Antibody variants against a STAS/SEC14 domain-containing protein from Bacillota

Target sequence: MLNRKSPGGSMFPYYYKGGEIHCLKFGSMYQRYDDFLKVMIAEEEFIRSTHKQLRVWVDFYKTDLKQEGLVVFVDFLLRIQEQLVKLSIVGLSFSNVYRCKKLLKKAGITLPVQFFKDPEDAKTWLVHERA

Starting antibody Fv, with heavy (H:) and light (L:) chains each numbered sequentially: VH: QVQLVQSGAEVKKPGASVKVSCKASGYINPMDPIHWVRQAPGQGLEWMGRIYLGADYAKYAPRLQDRVTMTRDTSTSTVYMELSSLRSEDTAVYYCARDDRALPMGYWGQGTTVTVSS VL: DVVMTQSPLSLPVTLGQPASISCKSSQSLLYDFGINFLHWFQQRPGQSPRRLIYKASRRDSGVPDRFSGSGSGTDFTLKISRVEAEDVGVYYCMQDFYDPLTFGQGTRLEIK

All structures and binding outcomes here come from computed models of the complex, not from measurement.

Step 1. Problem: Would a variant with H:arginine 50 to glycine, H:tyrosine 52 to phenylalanine and L:lysine 55 to arginine bind less well than the starting baseline? Solution: Yes, far less well, by prediction. In the baseline, H:Arg50 forms a salt bridge and H:Tyr52 a hydrogen bond with target Glu45, while L:Lys55 pairs with target Glu82. The variant has no reliable pose. Removing these partners of Glu45 is a plausible cause, though the edits are not separated.

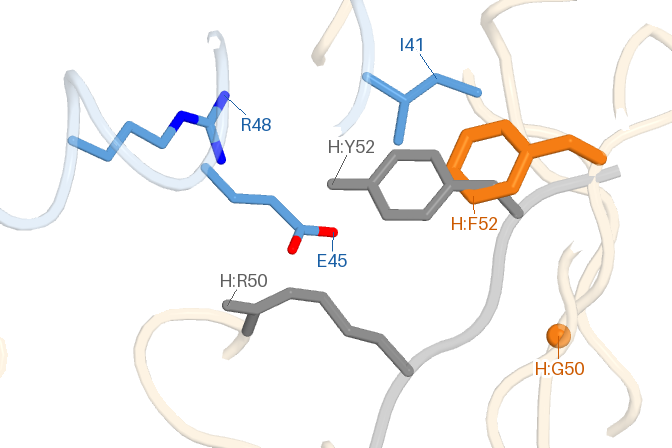
H:tyrosine 52 to phenylalanine and H:arginine 50 to glycine, with old side chains gray, new ones orange, and target Ile41, Glu45 and Arg48 blue. Each close-up shows one of several predicted models, with close polar atoms joined by dashes; only those that persist from model to model count as bonds in the text.

Step 2. Problem: How do H:glycine 54 to serine, L:lysine 55 to alanine and L:phenylalanine 97 to leucine affect recognition? Solution: Predicted recognition suffers greatly. H:Gly54 grazes target Leu37 and Ile41, L:Lys55 bridges to target Glu82, and L:Phe97 meets target His51 through packing and a backbone hydrogen bond. Alanine cannot keep the salt bridge, but the variant's placement is uncertain and no single edit can be blamed.

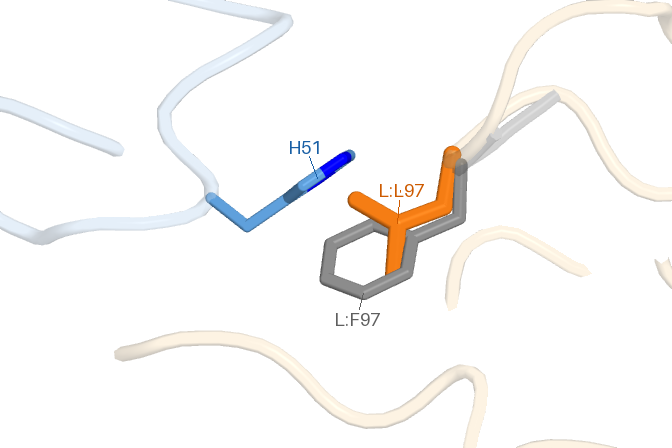
L:phenylalanine 97 to leucine, overlaid on the baseline pose beside target His51.

Step 3. Problem: Does H:lysine 59 to histidine make the binder stickier? Solution: No, it is predicted to be less sticky. H:Lys59 only brushes target Glu45, and the variant yields no dependable pose. The shorter, mostly neutral histidine may give up a loose attraction to that acid.

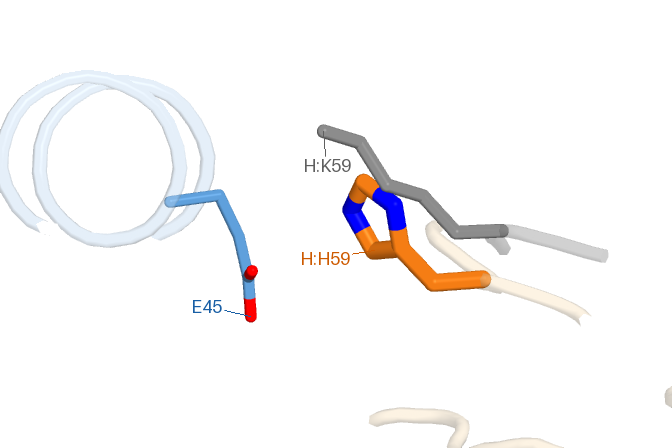
H:lysine 59 to histidine, with target Glu45.

Step 4. Problem: Does L:phenylalanine 33 to tryptophan reduce binding? Solution: No, predicted binding holds. L:Phe33 rests against target Gln53 and Glu82. Tryptophan also reaches target Gln83 and hydrogen-bonds to the Glu82 backbone, but these contacts bring no clear benefit, and the baseline stays.

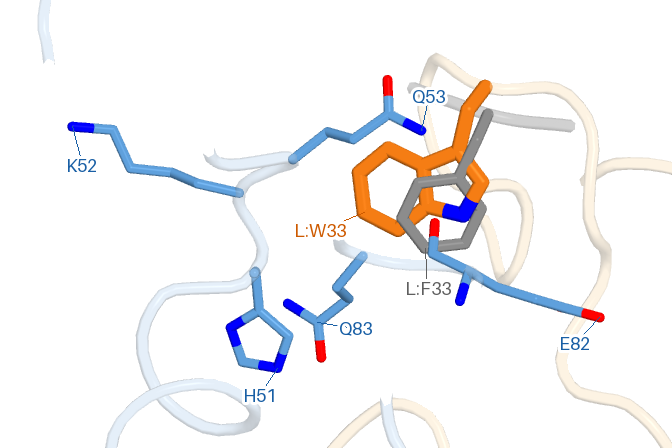
L:phenylalanine 33 to tryptophan, with target Gln53, Glu82 and Gln83.

Step 5. Problem: Does the L:aspartate 32 to tyrosine variant bind more tightly than the baseline? Solution: No, far less tightly in the model. L:Asp32 has only marginal contact with target Gln53, and the variant cannot be placed with confidence, so the contacts do not explain the size of the loss.

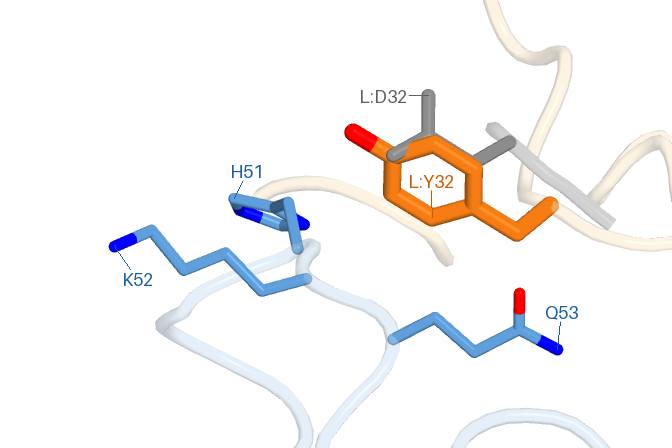
L:aspartate 32 to tyrosine, overlaid on the baseline pose with target His51, Lys52 and Gln53.

Step 6. Problem: If we change H:alanine 102 to glutamate, does the binder hold on any differently? Solution: Yes, its predicted hold is far weaker. H:Ala102 sits against target Arg79. An acid might seem a natural partner for arginine, yet no convincing pose emerges. There may be room here only for a small side chain.

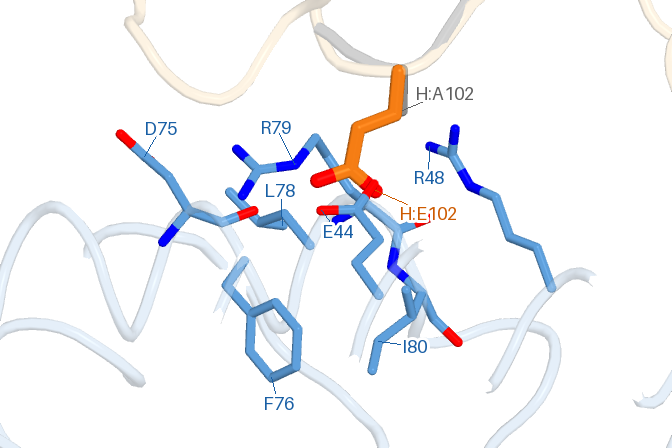
H:alanine 102 to glutamate, overlaid on the baseline pose with target Glu44, Asp75 and Arg79.

Step 7. Problem: Would combining H:tyrosine 57 to alanine, H:alanine 102 to glutamine and L:isoleucine 35 to tyrosine weaken binding? Solution: Yes, the variant is expected to bind far less well. H:Tyr57 covers target Ile41 and Glu45, H:Ala102 touches target Arg79, and L:Ile35 leans on target Glu82. Losing a ring or adding bulk could each hurt, but the edits come together and the new pose is unresolved.

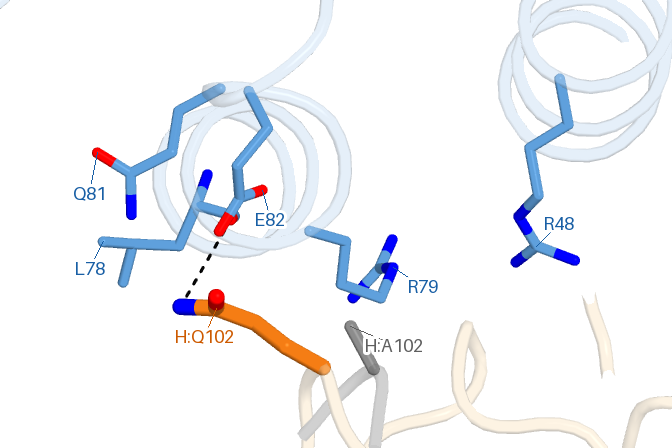
H:alanine 102 to glutamine, with target Leu78, Arg79 and Glu82.

Step 8. Problem: What does H:arginine 50 to tyrosine do to recognition? Solution: Computed recognition suffers badly. Tyrosine has no positive charge to sustain the salt bridge with target Glu45, and no trustworthy pose results. This suggests that the charge pair matters, in agreement with step 1.

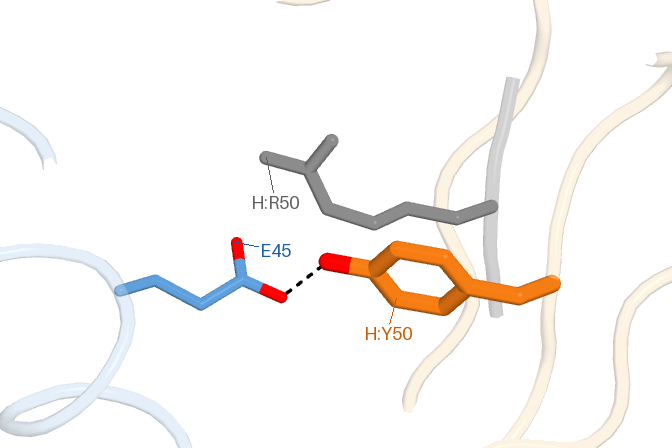
H:arginine 50 to tyrosine, with target Glu45.

Step 9. Problem: Do L:tyrosine 31 to phenylalanine, L:phenylalanine 37 to tyrosine and L:phenylalanine 97 to tyrosine make the binder stickier? Solution: Yes, far stickier by prediction, and all three enter the baseline. Where L:Tyr31 lies against target His51, L:Phe31 extends across Lys52, Gln53 and Gln83 too. L:Phe37 has no steady target contact, whereas L:Tyr37, with its added hydroxyl, hydrogen-bonds to target Glu82. L:Tyr97 stays on His51 without the earlier backbone bond, and L:Phe33 leaves Glu82. This step alone cannot divide the credit.

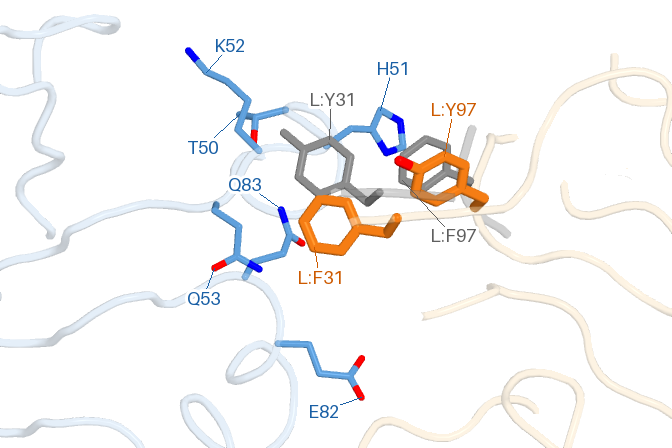
L:tyrosine 31 to phenylalanine and L:phenylalanine 97 to tyrosine, with target His51, Lys52, Gln53 and Gln83.

Step 10. Problem: Does L:phenylalanine 33 to tyrosine reduce binding? Solution: No, modelled binding is about the same, and the baseline stays. Either ring merely skims target Gln53. Together with step 4, this suggests a peripheral position that accepts different aromatic side chains.

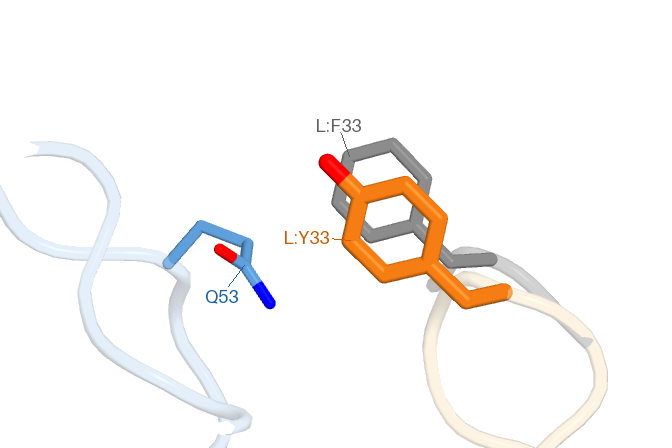
L:phenylalanine 33 to tyrosine, with target Gln53.

Step 11. Problem: Does the H:asparagine 29 to aspartate variant bind more tightly than the baseline? Solution: No, it is predicted to bind less tightly. H:Asn29 hydrogen-bonds to target Asp75. Aspartate gains a salt bridge with target Arg79 but puts a negative charge beside Asp75, and the bond from L:Tyr37 to target Glu82 disappears. These costs seem to outweigh the new bridge.

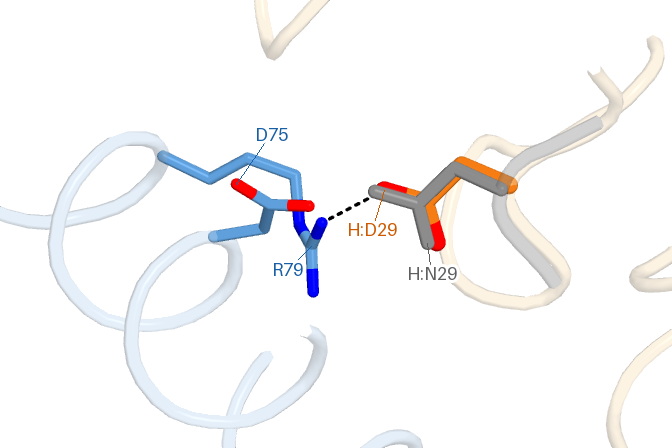
H:asparagine 29 to aspartate, with target Asp75 and Arg79.

Step 12. Problem: If we change L:phenylalanine 31 to histidine, does the binder hold on differently? Solution: Yes, its computed hold weakens. Histidine bonds to the backbone of target His51 but gives up packing against Gln53. L:Phe33 gains contact with target Glu82 and Gln83, while H:Tyr57 loses target Ala42, L:Asp32 loses Gln53, and L:Tyr37 loses its bond to Glu82. The smaller, polar ring may fit this patch less well.

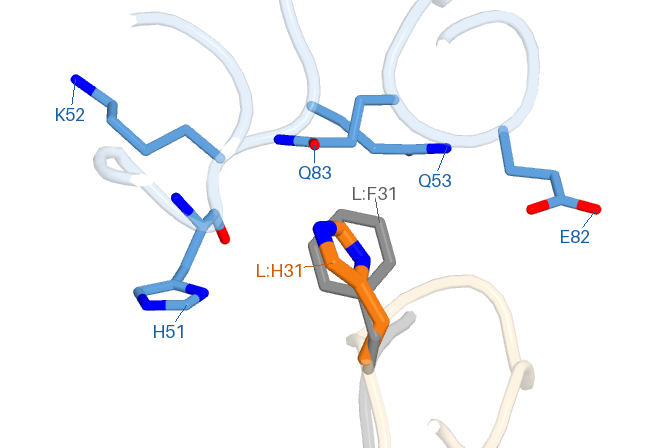
L:phenylalanine 31 to histidine, with target His51, Lys52, Gln53 and Gln83.

Step 13. Problem: Would the H:asparagine 29 to serine variant bind less well than the baseline? Solution: No, it is expected to bind better, and it becomes the baseline. Serine keeps the hydrogen bond to target Asp75. H:Pro30 now meets target Val72 and H:Asp99 forms a salt bridge with target Arg79, though H:Met31 stops packing against that arginine. A smaller neutral donor may let the loop settle more favorably on the helix.

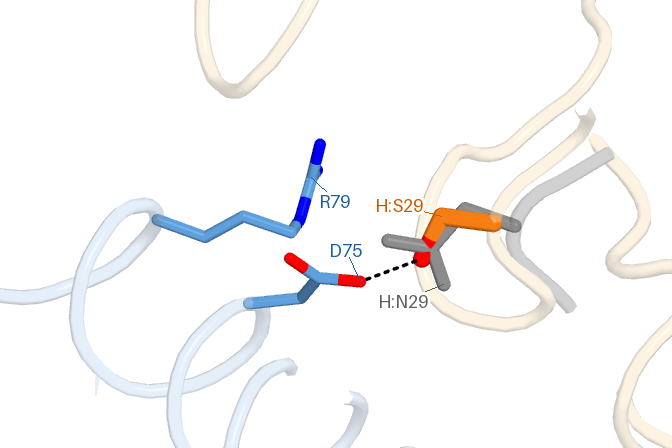
H:asparagine 29 to serine, with target Asp75 and Arg79.

Step 14. Problem: How does H:tyrosine 52 to valine affect recognition? Solution: Predicted recognition suffers. Valine still touches target Ile41 but loses tyrosine's packing and hydrogen bond with Glu45, presumably for lack of reach and a hydroxyl. Also lost are the backbone bond from H:Met31 to target Arg79 and the salt bridge from H:Arg101 to target Asp75.

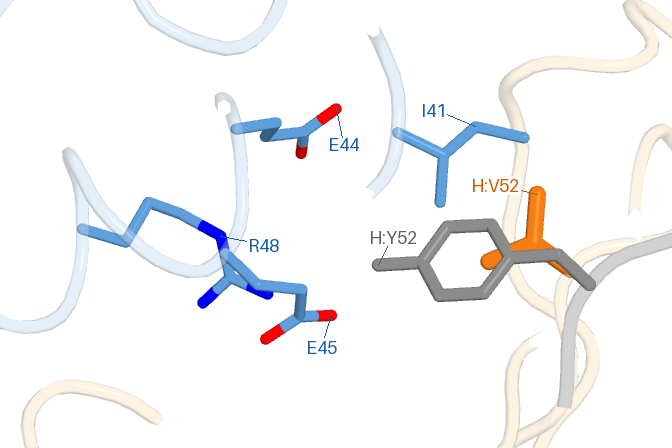
H:tyrosine 52 to valine, with target Ile41 and Glu45.

Step 15. Problem: Does L:phenylalanine 31 to tyrosine make the binder stickier? Solution: No, less sticky in the model. Tyrosine hydrogen-bonds to the backbone of target Lys52 and Gln53, and trades packing against Lys52 for target Glu82. As with histidine, new bonds may not repay the cost of taking a polar group out of water. This reversal indicates that L:Phe31 contributes to the gain in step 9.

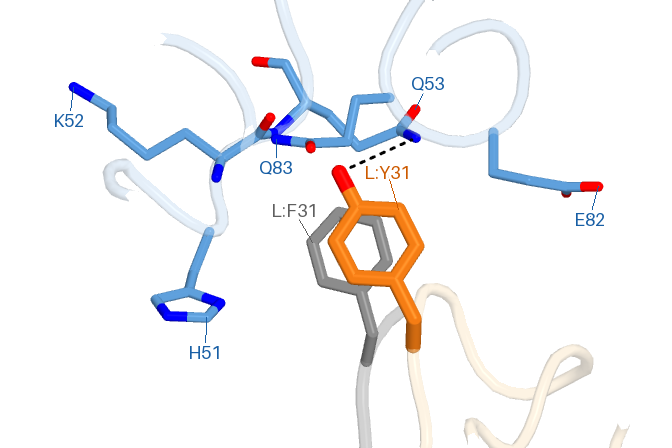
L:phenylalanine 31 to tyrosine, with target Lys52, Gln53 and Glu82.

Step 16. Problem: Does H:tyrosine 52 to phenylalanine, on its own, reduce binding? Solution: Yes, it reduces predicted binding. The ring still lies against target Ile41 and Glu45, but the hydrogen bond to Glu45 is gone. Valine loses the same bond, which points to the hydroxyl as important.

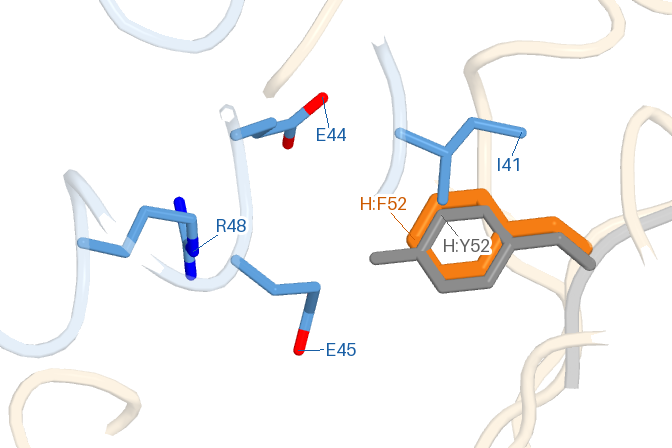
H:tyrosine 52 to phenylalanine, with target Ile41 and Glu45.

Step 17. Problem: Does the H:aspartate 32 to glutamine variant bind more tightly than the baseline? Solution: Yes, more tightly by prediction, and the edit is kept. The salt bridge from H:Asp32 to target Arg79 gives way to a glancing contact. Meanwhile, H:Arg101 gains a backbone hydrogen bond to Arg79 and loses its bridge to target Asp75. The contacts do not clearly explain the gain, though Arg79 may be better accommodated.

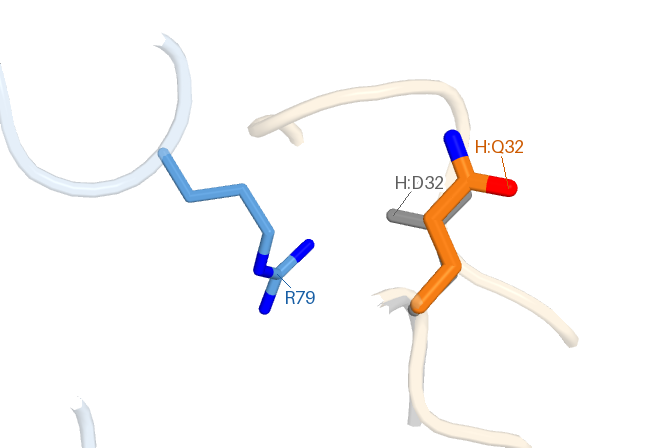
H:aspartate 32 to glutamine, with target Arg79.

The best design of the series carries the edits of steps 9, 13 and 17 and is predicted to bind far better than the start, with a confidently modelled interface.

Final sequence: VH: QVQLVQSGAEVKKPGASVKVSCKASGYISPMQPIHWVRQAPGQGLEWMGRIYLGADYAKYAPRLQDRVTMTRDTSTSTVYMELSSLRSEDTAVYYCARDDRALPMGYWGQGTTVTVSS VL: DVVMTQSPLSLPVTLGQPASISCKSSQSLLFDFGINYLHWFQQRPGQSPRRLIYKASRRDSGVPDRFSGSGSGTDFTLKISRVEAEDVGVYYCMQDYYDPLTFGQGTRLEIK

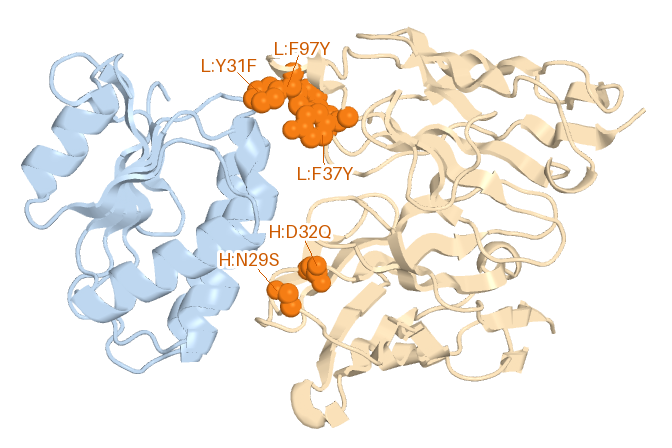
The final complex, with the target pale blue, the binder pale orange, and side chains that differ from the start as orange spheres.

On the target helix bearing Ile41 and Glu45, the predictions favor a positive charge at H:Arg50 and a hydroxyl-bearing ring at H:Tyr52, with H:Tyr57 packing alongside and H:Lys59 nearby. Hydrophobic H:Met31 spans target Met40, Ile41, Val72 and Phe76. Around target Asp75 and Arg79, they favor a small neutral donor at H:Ser29, uncharged H:Gln32 and compact H:Ala102, with H:Asp99 supplying the salt bridge.

In the light chain, they favor a nonpolar ring at L:Phe31 against the target loop from His51 to Gln53, with L:Asp32 retained. L:Tyr37 and L:Lys55 offer target Glu82 a hydrogen bond and a countercharge, though neither is tested alone. L:Phe33 tolerates other aromatics.

The predictions argue against removing the polar partners of target Glu45, placing an acid beside target Asp75, enlarging H:Ala102 or making L:Phe31 more polar. A new hydrogen bond or salt bridge does not by itself mean better predicted binding.